# Minibinder design against a Nocardioides ferritin-like protein

The target is a ferritin-like domain-containing protein from Nocardioides.

Target sequence: MTTTETVEALQTALAAEHAALFVYGSLGAQTSESATPHVFAEVVDAYSTHRAWRDLLTTRLREEGVEPVPAAPTYELPDIPANVIGVVKAACDLEARCCETYAYVVANTVGQDRSWAIQALTRAAVRQTALGLPPGSWPGASDLG

Starting binder: MSEKEEKREFTKKILSKLKPQDVNLTEDDLKLLGKDLAEAMGSDDEEDEEFIYQFAKQLYEKK

The two are predicted to dock like this:
Amino acid sequence: MTTTETVEALQTALAAEHAALFVYGSLGAQTSESATPHVFAEVVDAYSTHRAWRDLLTTRLREEGVEPVPAAPTYELPDIPANVIGVVKAACDLEARCCETYAYVVANTVGQDRSWAIQALTRAAVRQTALGLPPGSWPGASDLG
Amino acid sequence: MSEKEEKREFTKKILSKLKPQDVNLTEDDLKLLGKDLAEAMGSDDEEDEEFIYQFAKQLYEKK
Repeated sequence: MTTTETVEALQTALAAEHAALFVYGSLGAQTSESATPHVFAEVVDAYSTHRAWRDLLTTRLREEGVEPVPAAPTYELPDIPANVIGVVKAACDLEARCCETYAYVVANTVGQDRSWAIQALTRAAVRQTALGLPPGSWPGASDLG
Repeated sequence: MSEKEEKREFTKKILSKLKPQDVNLTEDDLKLLGKDLAEAMGSDDEEDEEFIYQFAKQLYEKK
């Protein structure tokens, strides 16, 4: 039986994913594929990942007979330089927030919901860590140098 | 540094950022985390899974 805590956690994650998709969409628009192809590919991959998570959370909430929280029409964008260095920092900060969100979800879920949240937490942490490494340490690092 | 050493240092950074002592993970959760991280780093080597699991367990037991 799904608890109120589990539903609140899944809705919180879904709300966070709506915001993440808006931000990554903007980061993609700010990233030149020709000038910085590896950062662009990373942003596109991250967008695709968060879209998949949004869709899974939506389905999971509907399975429980709960109306998934809708996306807001717009979101506050990060206040960062409009260049590829700013894009990478914004993505890194966003994945750090995703880690906080999914740690909260893990703490408030059980069973398959918890197992999935651990996977999401892990994937967010991997991306955050890669994006925070010095130039030369990850595929997009050559774009920064 | 070898590829294996780079993977292990990357893994330690991830686990330290996750603050596993703040999340009450079970033994099965830690094993899942080990498998997930190994896969994320392109490894299906049981030795890498075991390293991740043992390091995560050490961090959780220190709290």

All structures and outcomes here are computed predictions, untested by experiment.

## The two helices and their connecting loop

Trial 1 makes Phe10Val and Lys17Ser in the binder's helix 1 and Leu25Tyr in its loop. As a result, predicted affinity increases, and the variant becomes the parent sequence. Phe10 lay against target Val126, Thr129, Ala130 and Leu133, whereas valine only grazes Thr129 and Leu133. Position 17 lets go of target Thr129, and position 25 trades target Ile118 for light contacts nearby. Binder Pro20 gains target Ala103, but these mostly thinner contacts do not explain the improvement.

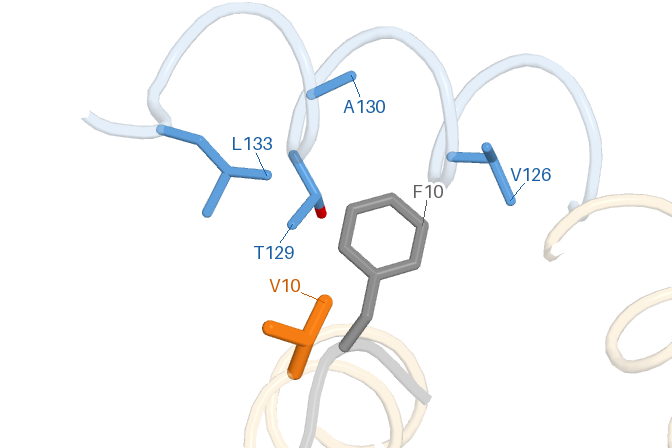
Phe10Val beside target Val126, Thr129, Ala130 and Leu133, with the old side chain gray, the new one orange and target residues blue. Here and below, any dashes link polar atoms that lie close in one sampled model; the text counts only contacts that most of the models share.

Trial 2 tests Leu33Met in helix 2; the predicted effect is inconsequential, and the parent sequence stays. Both hydrophobic side chains merely brush target Ile118 and Thr122, though binder Pro20 loses target Ala103.

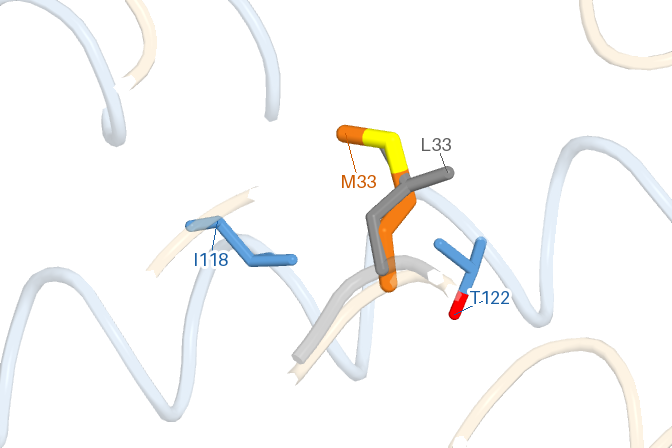
Leu33Met beside target Ile118 and Thr122.

If Leu32Gln, Leu33Gln and Asp36Gln are introduced into helix 2 in trial 3, predicted binding is severely impaired. Leu32 covered target Ser115 and Ile118, and Asp36 met target Gln119 and Thr122. The variant cannot be placed reliably, perhaps because two polar amides replace the leucines around target Ile118.

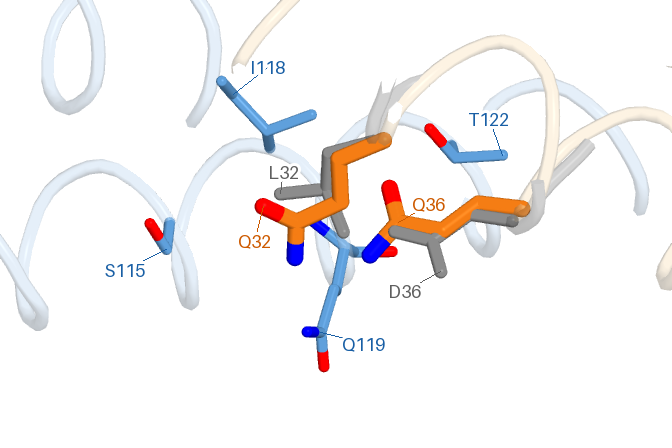
Asp36Gln and Leu32Gln laid onto the earlier pose, with target Ser115, Ile118, Gln119 and Thr122.

Trial 4 brings Lys13Ala and Pro20Lys into helix 1. Predicted affinity rises sharply, making this the new parent sequence. Position 13 has no stable target contact before or after, while position 20 leaves target Ala103 and just reaches Glu100. The binder shifts so that Val10 settles on target Ala125, Val126 and Thr129, displacing Ile14 from the latter two. Alanine's helix preference or the removal of a rigid proline may favor this seating.

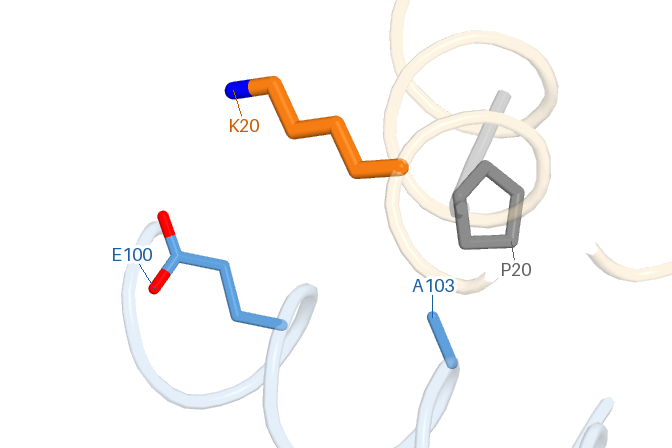
Pro20Lys beside target Glu100 and Ala103.

Trial 5 pairs Asp29Phe with Met41Leu in helix 2, and the predicted verdict is strongly detrimental. Phenylalanine keeps the contact with target Ile118 but cannot form aspartate's salt bridge to target Arg114, and binder Asp36 loses its contacts too. Closer packing of Leu41 on target Val126 and a new bridge from binder Lys20 to target Glu100 apparently cannot compensate.

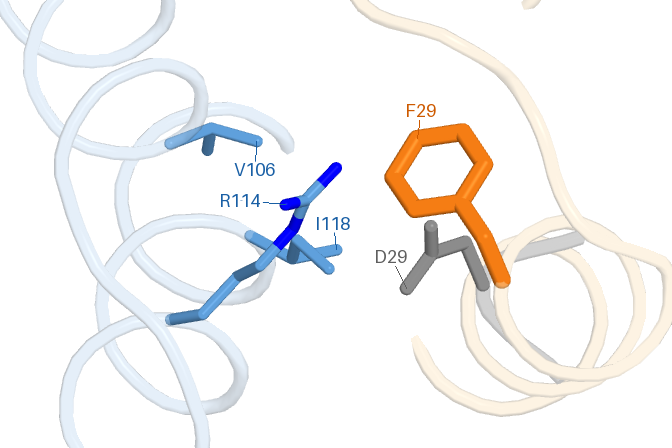
Asp29Phe beside target Val106, Arg114 and Ile118.

## The loop near target Ala103 and Ala107

With Gln21His and Val23Leu in the loop, trial 6 greatly impairs predicted binding. Histidine keeps glutamine's contacts with target Ala103 and Tyr104, but leucine loses valine's hold on target Val106 and Ala107. The longer side chain may not fit there, although it is not tested alone.

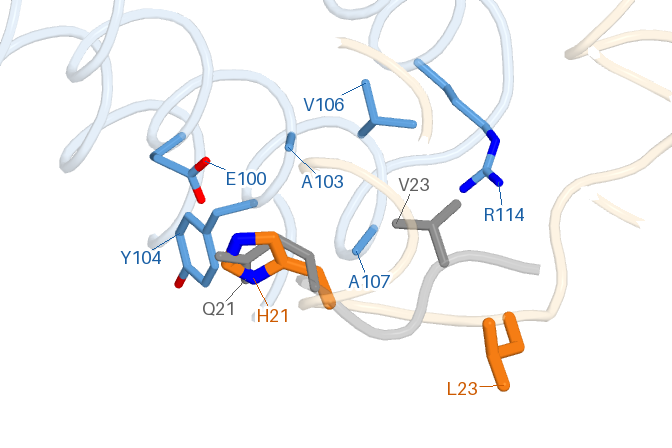
Gln21His and Val23Leu near target Ala103, Tyr104, Val106 and Ala107.

As a result of Val10Thr and Gln21Lys in trial 7, predicted affinity drops steeply. Threonine puts a hydroxyl in place of a methyl and retains only a faint touch on target Thr129, while binder Ile14 slides toward target Val126 and Thr129. Lys21 forms a salt bridge with target Glu100 but gives up Tyr104.

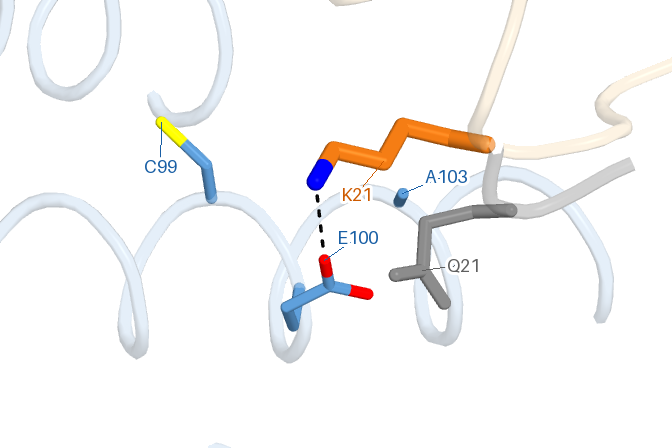
Gln21Lys with the old binder laid onto the new pose, beside target Cys99, Glu100 and Ala103.

Trial 8 isolates Gln21Lys, which is predicted to be highly detrimental by itself. No dependable pose emerges, so the previous trial's salt bridge deserves little trust. A positive charge seems to suit the site on target Ala103 and Tyr104 less well than a neutral amide.

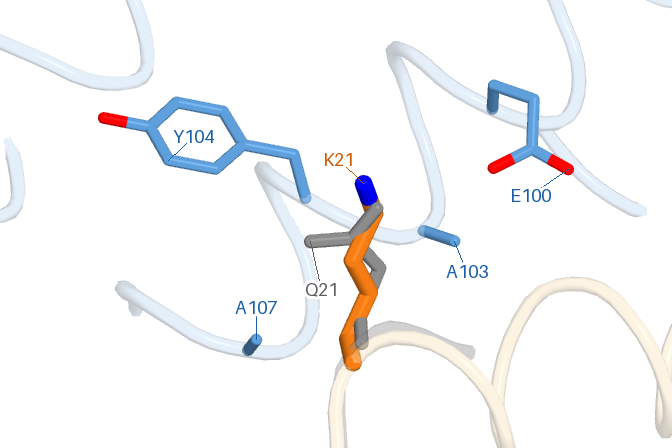
Gln21Lys beside target Glu100, Ala103, Tyr104 and Ala107.

## Helix contacts around target Thr122

If Asp36Ala and Ala40Pro enter helix 2 in trial 9, predicted binding is impaired. Ala36 still meets target Gln119 and Thr122, and Pro40 sits closer to target Val126 than alanine did. However, binder Val10, Gln21 and Val23 each lose a contact, possibly because proline distorts the helix.

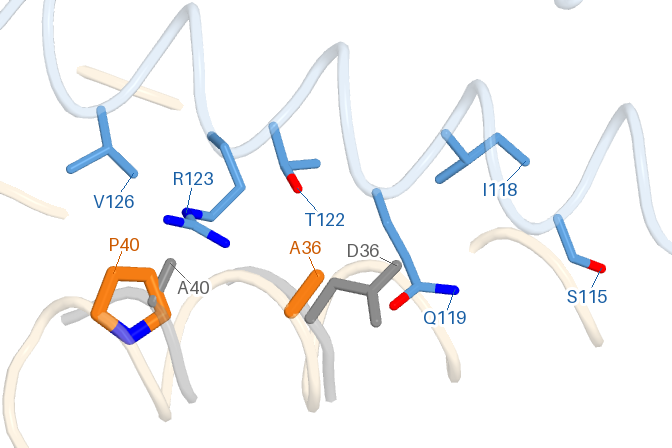
Asp36Ala and Ala40Pro near target Gln119, Thr122, Arg123 and Val126.

Trial 10 combines Gln21Ile with Asp36Val. Predicted affinity holds, and the parent sequence is unchanged. In a shifted pose, Ile21 moves from target Ala103 and Tyr104 to Cys99, while Val36 keeps aspartate's contacts and adds target Arg123. Neither original side chain is indispensable, though gains and losses may be cancelling.

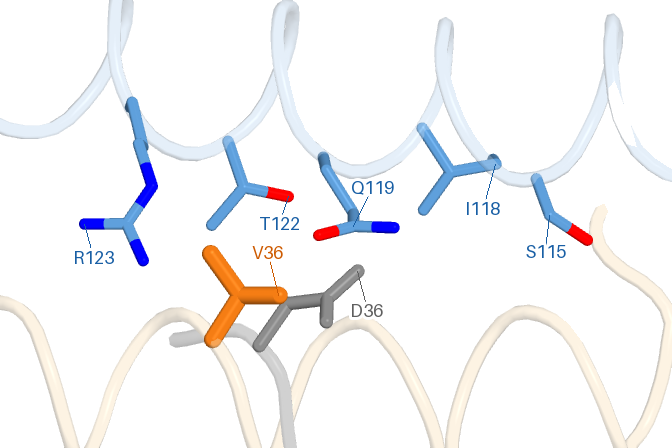
Asp36Val near target Gln119, Thr122 and Arg123.

In trial 11, the Leu37Ile variant is judged detrimental to predicted binding. Both isomers rest on target Thr122, and binder Lys20 even gains a salt bridge to target Glu100, so contacts do not explain the decline. Isoleucine's branching near the backbone may suit helix 2 less well.

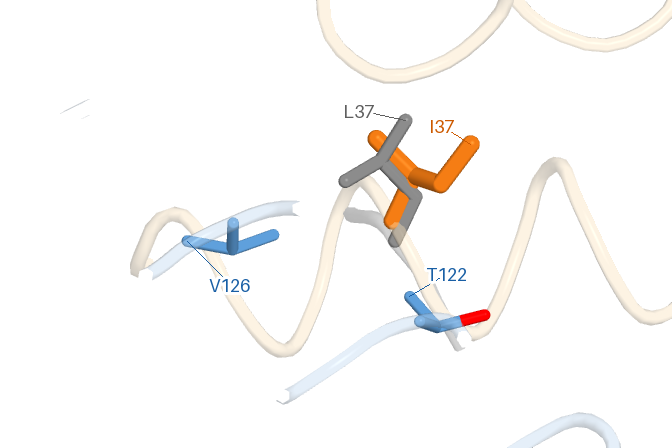
Leu37Ile beside target Thr122 and Val126.

When trial 12 introduces Leu18Glu and Lys20Arg in helix 1 and Ala40Leu in helix 2, predicted binding suffers badly. Leu18 nestled among target Ala103, Val106 and Leu121. The binder now adopts a different pose, with Glu18 hydrogen-bonding to the backbone of target His38 and Val39, Arg20 against His38, and Leu40 on target Cys99 and Ala103. The cost of burying a carboxylate in the original hydrophobic patch is a plausible cause.

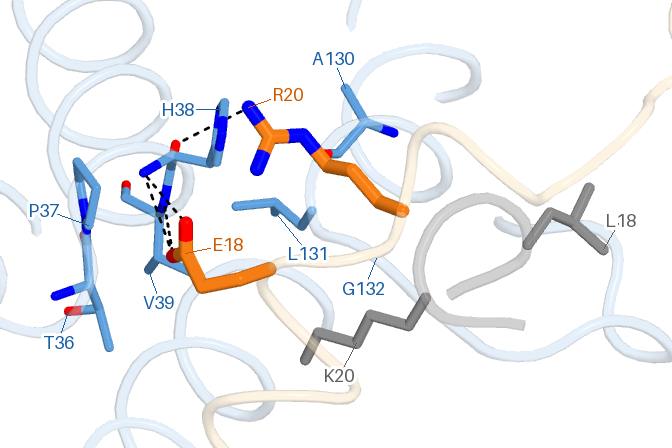
Leu18Glu and Lys20Arg with the old binder laid onto the new pose, near target Thr36, Pro37, His38 and Val39.

## The loop and its flanking helices

As a result of Val23Ala in trial 13, predicted affinity increases, and the mutation joins the parent sequence. Alanine gives up target Val106 but keeps Ala107. Binder Gln21 now also reaches Ala107, while Ser17 forms a hydrogen bond and Lys20 a salt bridge with target Glu100. The smaller side chain probably lets the loop sit closer, consistent with leucine's lost contacts in trial 6.

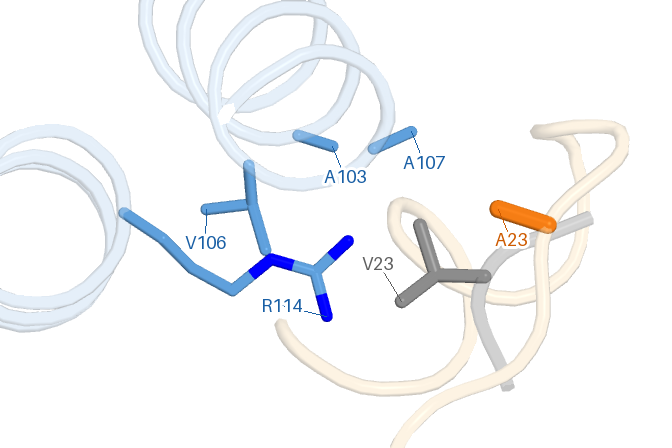
Val23Ala beside target Ala103, Val106, Ala107 and Arg114.

Trial 14 places Ile14Tyr and Ser17Arg in helix 1, with a strongly detrimental predicted result. Ile14 fitted against target Leu121, Thr122 and Ala125, and Ser17 hydrogen-bonded to target Glu100. The variant's pose is uncertain, but either larger side chain could crowd this face.

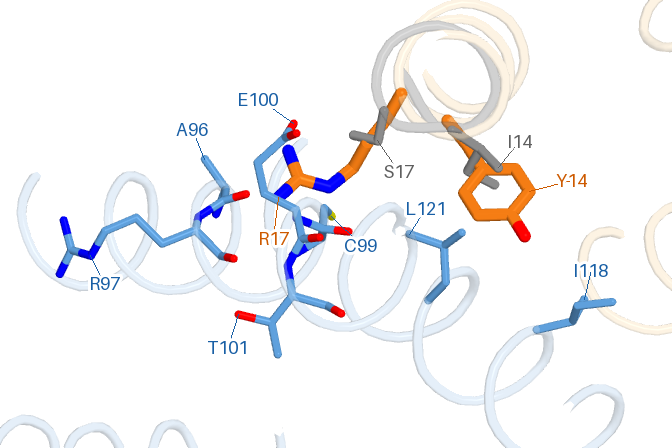
Ile14Tyr and Ser17Arg laid onto the earlier pose, near target Glu100, Ile118 and Leu121.

If Lys20Met, Gln21Asn and Asp36Leu are introduced in trial 15, predicted binding is much weaker. Methionine exchanges the salt bridge with target Glu100 for contact with Leu121, and the shorter asparagine loses glutamine's grip on target Ala103, Tyr104 and Ala107. Leu36 adds target Ile118, but the binder shifts and Val10 loses target Ala125 and Val126.

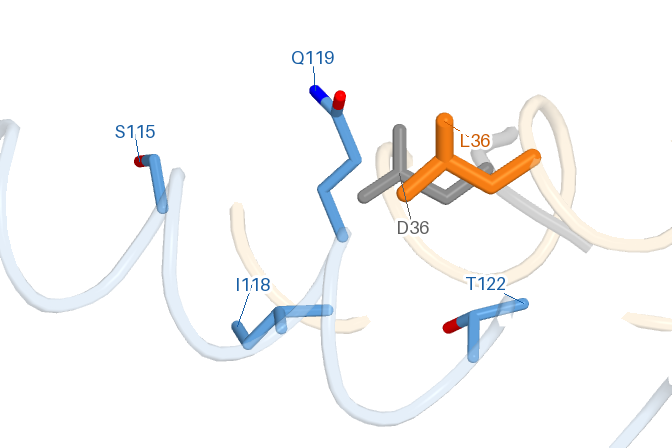
Asp36Leu beside target Ser115, Ile118, Gln119 and Thr122.

Met1Val, Ile14Asn and Tyr25Gln lower predicted affinity sharply in trial 16. In the parent sequence, the terminal Met1 touches target Leu133, Ile14 covers target Leu121, Thr122 and Ala125, and Tyr25 leans on target Val106. No trustworthy pose remains, plausibly because all three mutations remove nonpolar surface.

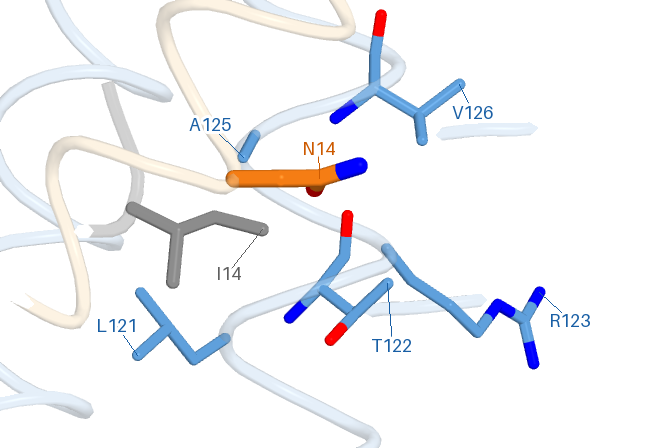
Ile14Asn laid onto the earlier pose, near target Leu121, Thr122 and Ala125.

Trial 17 tests Leu32Ile, Leu33Gln and Asp36Glu in helix 2, and the predicted verdict is detrimental. Positions 32 and 33 keep their contacts, and the longer Glu36 adds a salt bridge to target Arg123, although binder Gln21 loses target Ala107. These contacts do not clearly explain the decline. Leu33Gln also appears in trial 3, so this position may need hydrophobic bulk to support the binder's fold.

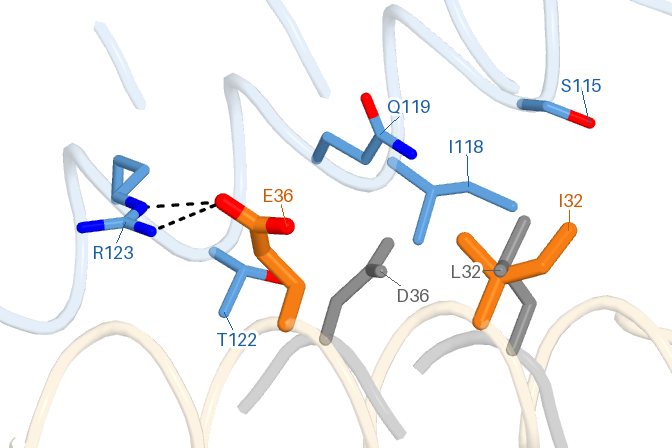
Asp36Glu and Leu32Ile near target Ser115, Ile118, Gln119, Thr122 and Arg123.

## What the target wants

The best design comes from trial 13 and carries Phe10Val, Lys13Ala, Lys17Ser, Pro20Lys, Val23Ala and Leu25Tyr. It is predicted to bind far better than the starting binder, with a confidently modelled interface.

Final binder: MSEKEEKREVTKAILSSLKKQDANYTEDDLKLLGKDLAEAMGSDDEEDEEFIYQFAKQLYEKK

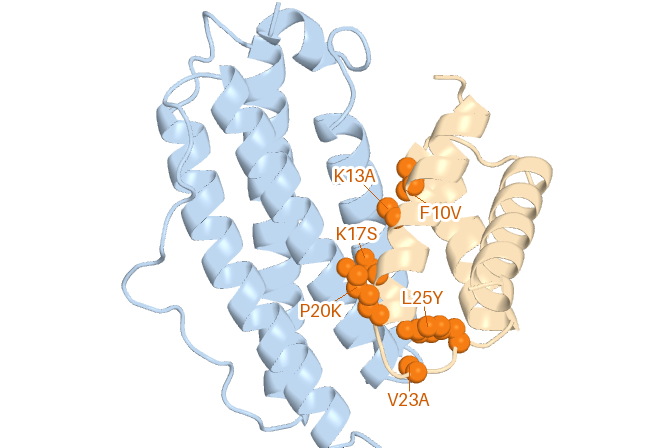
The final complex, with the target pale blue, the binder pale orange and side chains that differ from the start as orange spheres.

The predictions favor compact aliphatic side chains along helix 1: Val10, Ile14 and Leu18 cover the target surface from Ala103 and Val106 through Leu121 to Thr129. In the loop, they favor neutral Gln21 over target Ala103 and Tyr104, a small residue at 23 against target Ala107, and Tyr25 beside target Val106. On helix 2, they favor Leu32 on target Ile118, Leu37 on target Thr122, and leucine or methionine at 33. Position 36 appears more tolerant, though no replacement comes with an improvement.

Polar partners border this surface, with binder Ser17 and Lys20 meeting target Glu100 and binder Asp29 meeting target Arg114. An added salt bridge, however, does not ensure better predicted binding.

Single mutations argue directly against lysine at 21 and isoleucine at 37. Combined mutations argue more tentatively against polar residues at 10, 14, 18, 32 and 33, bulky ones at 14, 17 and 23, loss of the acid at 29, and proline at 40.